# Redesigning a minibinder for a microsporidian eIF4E

The target was eukaryotic translation initiation factor 4E, the mRNA cap-binding protein, from Tubulinosematidae. The site was a largely hydrophobic helical surface with polar edges, flanked by the target's N-terminal loop.

Target sequence: MPCAMDGQYLLQTPWTFWYDCKVKKNATHEEWQDSLHKIATVTDVPTLLYALENIEPLDSWPVSSNLHIFREDIKPAWEDKYNVGGGKWIFEVVRGDDSLDIQEVWKKTVSLCISENIPDELICGVVFSPRRVVNRFSIWTCEKSDSVLNIGKMWKDLVGSEKYADFYFRSNREQLEGGQYWNKNLFTV

Starting 63-residue minibinder: MIKFNPDGKYKLSSKELFFILFLYVADYSEKEAKEILKSADVLDDEDRETILEVFKVVQKFKK

Backbone model:
Amino acid sequence: MPCAMDGQYLLQTPWTFWYDCKVKKNATHEEWQDSLHKIATVTDVPTLLYALENIEPLDSWPVSSNLHIFREDIKPAWEDKYNVGGGKWIFEVVRGDDSLDIQEVWKKTVSLCISENIPDELICGVVFSPRRVVNRFSIWTCEKSDSVLNIGKMWKDLVGSEKYADFYFRSNREQLEGGQYWNKNLFTV
Amino acid sequence: MIKFNPDGKYKLSSKELFFILFLYVADYSEKEAKEILKSADVLDDEDRETILEVFKVVQKFKK
Repeated sequence: MPCAMDGQYLLQTPWTFWYDCKVKKNATHEEWQDSLHKIATVTDVPTLLYALENIEPLDSWPVSSNLHIFREDIKPAWEDKYNVGGGKWIFEVVRGDDSLDIQEVWKKTVSLCISENIPDELICGVVFSPRRVVNRFSIWTCEKSDSVLNIGKMWKDLVGSEKYADFYFRSNREQLEGGQYWNKNLFTV
Repeated sequence: MIKFNPDGKYKLSSKELFFILFLYVADYSEKEAKEILKSADVLDDEDRETILEVFKVVQKFKK
């Protein structure tokens, strides 16, 4: 049960929690779509923070799973109309490295995005992606122009450290040009 | 000032959201939060009251 104040003290816009867990290495597009699950849409601060504290600890999530928090009406897939022309800021932390608390990184990242201090609803969502060697955090945007630079700078100031200072931006849609992938790092901060 | 919210709903400004969320995530005590809010020139007294009210409620979710 959410707290007694649920539905009170509203966010600027609703946000939806999703997850997916890959069951097979070679999952088809349809199998991936079936693996994507909506958890809940939150509309207020108490419900948001309750959800953040009651999701399973991030270090217990399976490798190759993803936890997504996206604006209502935006699917956490690159093909969504808000994502297809945009990109993502990426930050990676080595798994098991105690010098950064990934729970803190996640909560700070979600807070940065949901507080709406970034103009024009530029941020579409955030993703936590545990992988074999690293835990990856991503902030997805609806644009991939210089407008996104401030997001990367703010994020680095918020969660970065001397050991972890590599924040880079890539297009959501990978481009293949002349037999090579074109959209490597569009920006770094 | 008493905040009137007849529907039981109040849409937080980006300024209010910023302070509530970052005070919460930074794990400040209520005393520390009051001092930070007092020193933030961008806030008026209504802002501070709303932020602190919500902050007090959500602190109980910390583990």

All structures and binding outcomes here were computed, and none was measured. Each mutant was compared with the parent, the best design up to that point.

## 1. V54->F

V54->F, in binder helix 3, came out far behind in the prediction. The valine had rested against target Y9 and V45, and the mutant could not be placed with confidence. An aromatic ring was probably too bulky for that space.

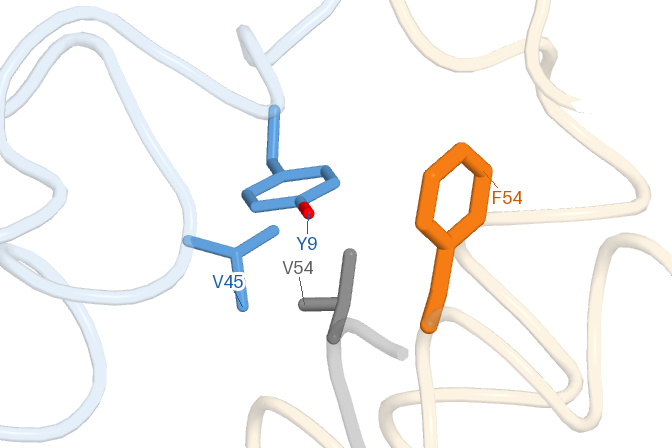
V54->F beside target Y9 and V45, with the old side chain gray, the new one orange and target residues blue. Here and below, any dashes link polar atoms that lie close in one sampled model; a bond that most other predictions lack is treated as absent in the text.

## 2. L21->S

With L21->S in helix 1, the prediction fell far behind the parent's. The leucine had bridged target L49, S111 and S115, and no reliable complex emerged without it. A small, polar serine would presumably leave this central patch unfilled.

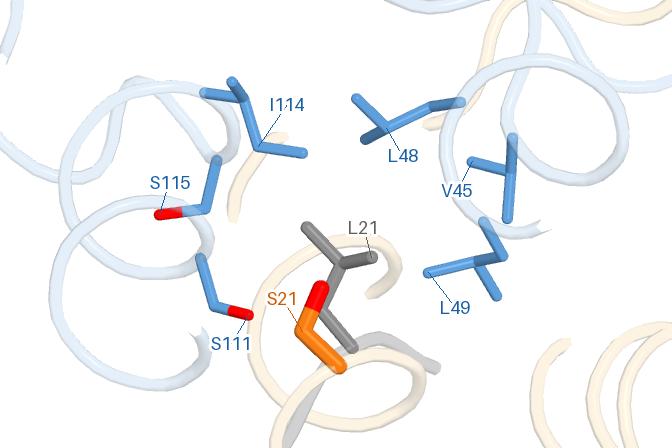
L21->S among target L48, L49, S111 and S115.

## 3. L17->R + L21->G

L17->R + L21->G, both in helix 1, finished far behind in the prediction. Binder L17 had touched target L11 and S115, one turn from L21, and the mutant's placement was uncertain. Burying a charge or losing the L21 side chain could each have been responsible.

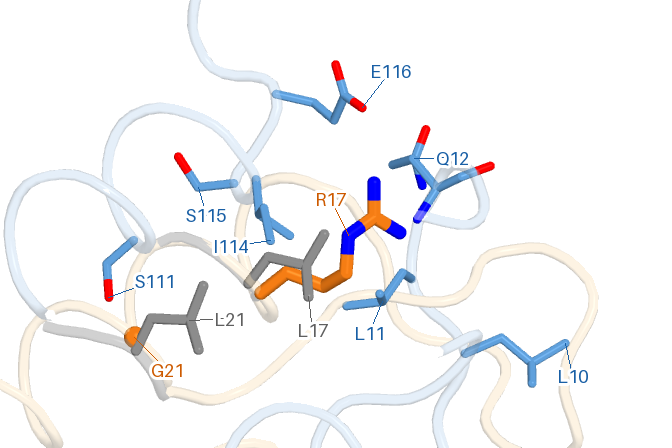
L17->R + L21->G laid onto the parent's pose, near target L11, S111 and S115.

## 4. K9->I + L12->V

The prediction put K9->I + L12->V, in the binder's N-terminal loop, far behind. Isoleucine still touched target L10, while valine kept the leucine's packing on target Y9 and V45 and its backbone hydrogen bonds to L10 and Q12. Further along, binder S14 lost target E116, and binder L17 traded target L11 for V45. Helix 1 may have shifted, but neither edit could be blamed individually.

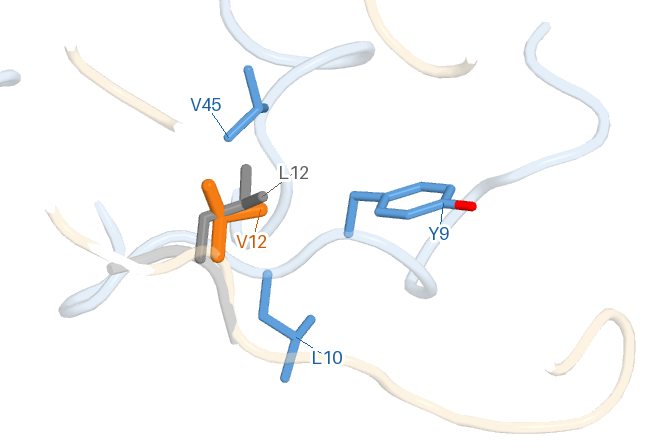
L12->V beside target Y9, L10 and V45.

## 5. L12->I + F18->L

L12->I + F18->L also came out far behind in the prediction. Isoleucine preserved the loop's contacts, but leucine at 18 in helix 1 lost the ring's contact with target N117. Binder S14 also lost its hydrogen bond to target E116. Either edit might have loosened this end of the helix.

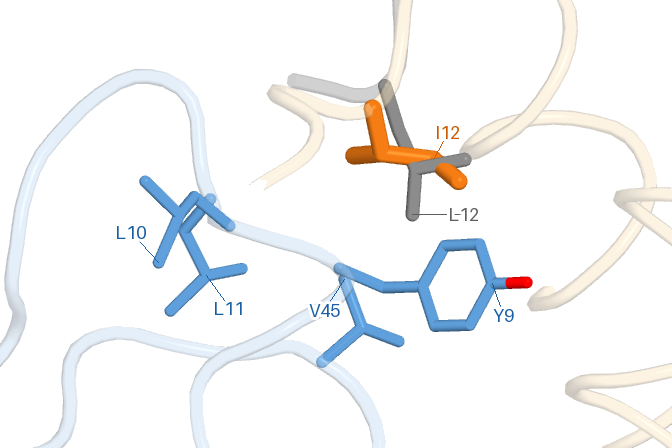
L12->I beside target Y9, L10, L11 and V45.

## 6. S14->P + A26->F

S14->P + A26->F, at opposite ends of helix 1, came out ahead in the prediction and became the parent. Proline gave up the serine's hydrogen bond to target E116 but packed against Q12 and E116. Phenylalanine reached target K108 and L158, where alanine had made no lasting contact. Proline often suits a helix's first turn, and a ring can cover a lysine's aliphatic stem, so either could have helped.

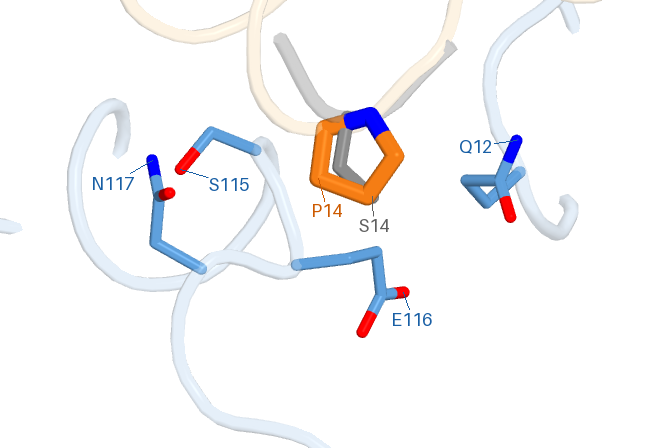
S14->P near target Q12, E116 and N117.

## 7. L17->T

L17->T, in helix 1, slipped behind in the prediction. The shorter threonine kept target S115 but no longer reached L11. Binder F18 moved from target N117 onto S111, L112 and L158, while binder L21 and V54 lost target S115 and V45, respectively. In this parent, the gains apparently did not cover the losses.

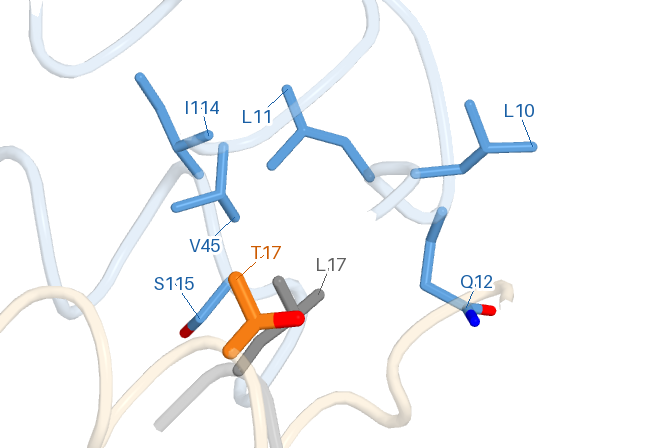
L17->T near target L11, V45 and S115.

## 8. K60->H

K60->H, in helix 3, came out level in the prediction, so the parent stayed. Neither side chain engaged the target consistently. Binder K63 lost a hydrogen bond to the backbone of target E53, at little apparent cost.

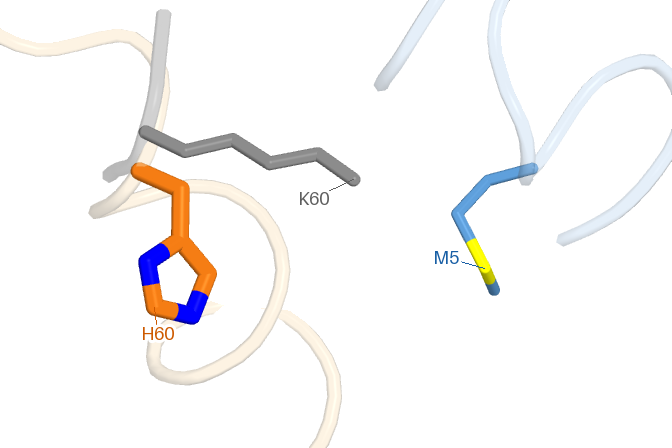
K60->H with target M5 nearby.

## 9. G8->H + F61->W

In the prediction, G8->H + F61->W landed far behind. Loop position 8 only grazed target Q8 before and after. In helix 3, F61 had covered target P46, L49 and Y50, whereas tryptophan touched M5 and P46. Binder L21 also lost target L49 and S115 while gaining L48. The larger ring may have displaced the binder, though replacing a flexible glycine could also have mattered.

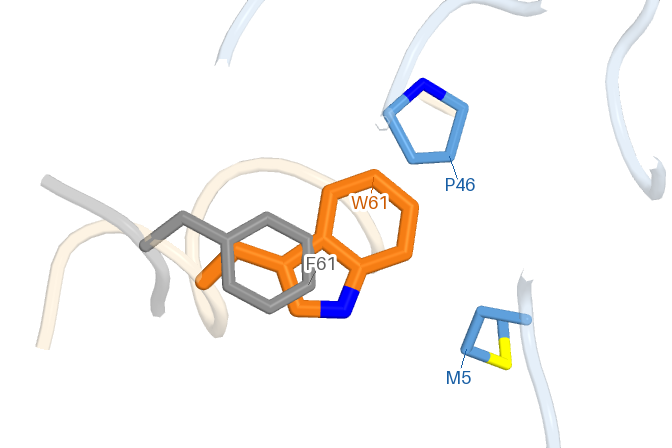
F61->W near target M5 and P46, with the old binder laid onto the new pose.

## 10. F18->E

F18->E, in helix 1, trailed the parent in the prediction. Glutamate kept the contact with target N117 and added a hydrogen bond to it, while binder V54 lost target V45. The new bond probably did not repay the cost of swapping a hydrophobic ring for a partly buried charge.

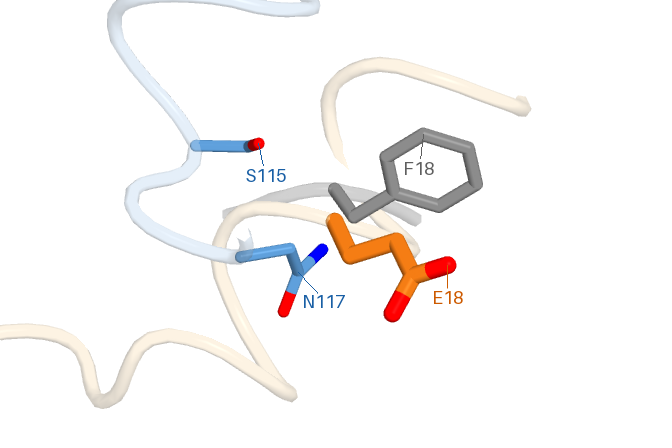
F18->E beside target S115 and N117.

## 11. V25->L

V25->L, in helix 1, pulled ahead in the prediction and was carried forward. Valine had touched target K107 and K108. Leucine reached L52, kept K107 and hydrogen-bonded to it through the backbone. Binder F18 also moved from target N117 onto S111 and L112. The longer side chain seemed to fill the space between the target's helices better.

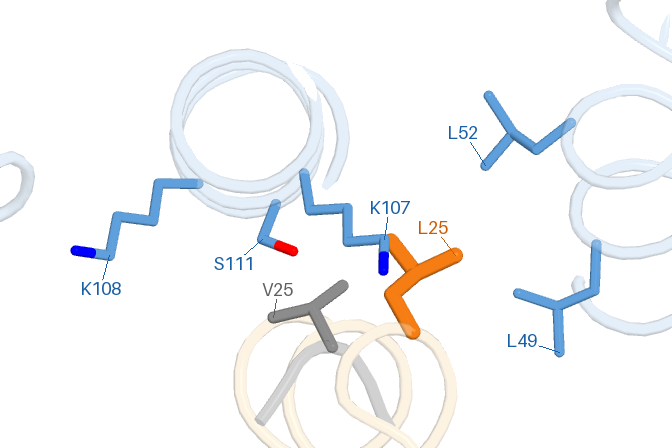
V25->L among target L49, L52, K107 and K108.

## 12. L12->V

On its own, the loop edit L12->V came out ahead in the prediction and was kept. Its contacts matched the leucine's, but binder F4, P14 and L17 gained target Y9, Q12 and V45, respectively, while binder L21 lost L49. The smaller residue may have let its neighbors settle closer. Mutant 4's setback therefore probably reflected K9->I or the different parent.

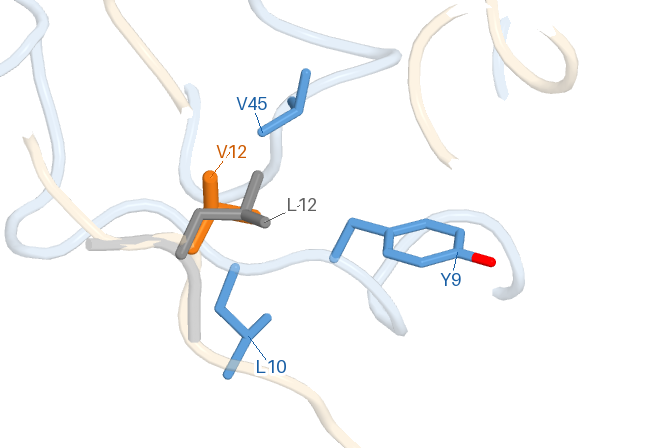
L12->V against target Y9, L10 and V45.

## 13. F61->N

The prediction for F61->N, in helix 3, was about even with the parent's, and the edit was dropped. By now F61 had no persistent target contact, and asparagine made none either, which probably explained the tolerance. Binder I2 and F4 lost target Y9 with little effect.

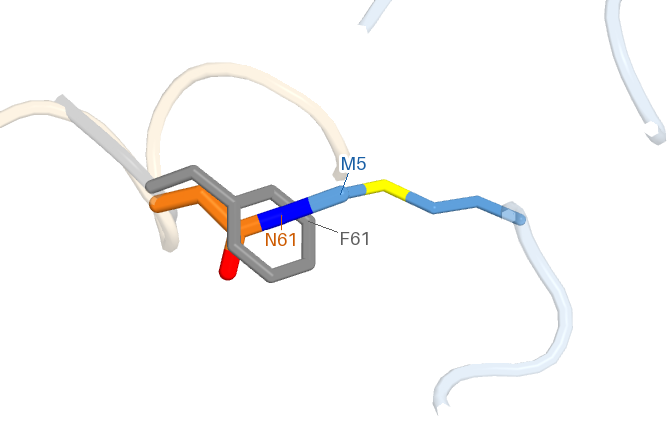
F61->N with target M5 nearby.

## 14. S29->T

S29->T left the prediction essentially unchanged and was not kept. Both residues sat clear of the target, in the loop after helix 1.

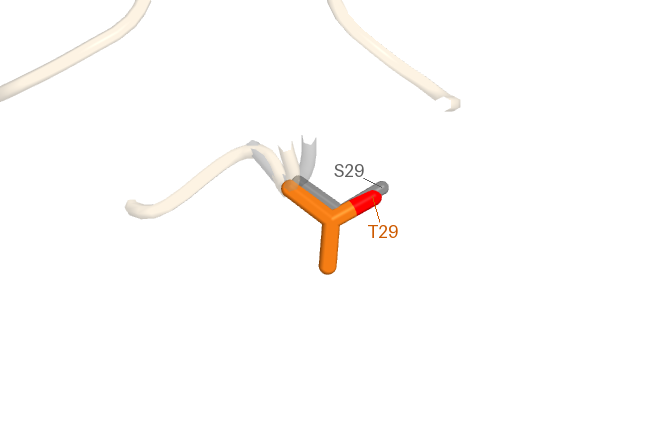
S29->T, with no target residue close enough to draw.

## 15. K15->N + L17->T + F22->M + S39->K

K15->N + L17->T + F22->M + S39->K came out ahead in the prediction and became the parent. In helix 1, methionine packed on target K108 and S111, which F22 had only brushed. Threonine kept target S115 but gave up L11 and V45, and binder L21 and L25 both gained target L49. Position 15 still only skimmed target N117, and position 39, in helix 2, made no sustained contact.

Flexible methionine may have helped seat the helix, but no edit could take sole credit. L17->T, unfavorable in mutant 7, was at least tolerated in this setting.

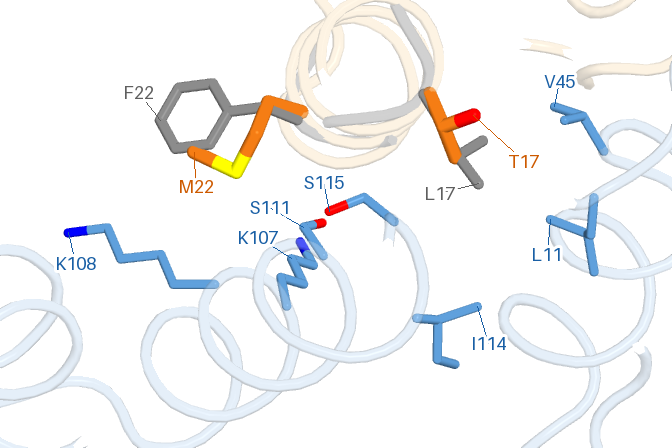
L17->T and F22->M near target L11, K108, S111 and S115.

## 16. K9->R

K9->R, in the N-terminal loop, drew level in the prediction, and the parent stood. Arginine retained target Q8 and L10 but lost G7. The two long, basic side chains seemed interchangeable here.

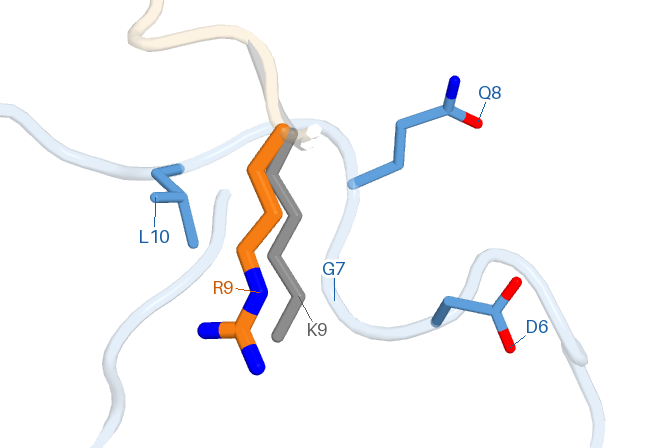
K9->R near target G7, Q8 and L10.

## The final design

Mutant 15 was the best overall, far ahead of the start in the prediction and with a confidently modelled interface. It carried L12->V + S14->P + K15->N + L17->T + F22->M + V25->L + A26->F + S39->K.

Final sequence: MIKFNPDGKYKVSPNETFFILMLYLFDYSEKEAKEILKKADVLDDEDRETILEVFKVVQKFKK

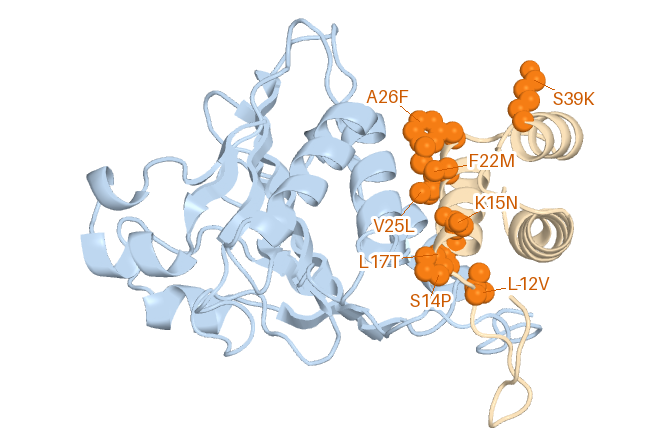
The final complex, with the target pale blue, the binder pale orange and the changed side chains as orange spheres.

## What this target wants

The predictions favored a hydrophobic face on binder helix 1. Its center was L21 on target L48, L49 and S111, alongside leucine rather than valine at 25, reaching target L52. Binder F18 covered target L112 and L158, and Y24 hydrogen-bonded to target E53. Binder P14, M22 and F26 extended this face, though each arrived with other edits.

On the flank, the modelled binder paired the backbone of Y10 and V12 with the target's N-terminal loop, and laid V54, V57 and V58 against target Y9, M5, P46 and L49. Compact valines suited binder positions 12 and 54, while the size tolerated at 17 depended on context.

The predictions argued against a small or polar residue at binder position 21, an acid at 18 and an aromatic ring at 54. Swaps at 29, 60 and 61, made when those positions were out of contact, brought no predicted gain.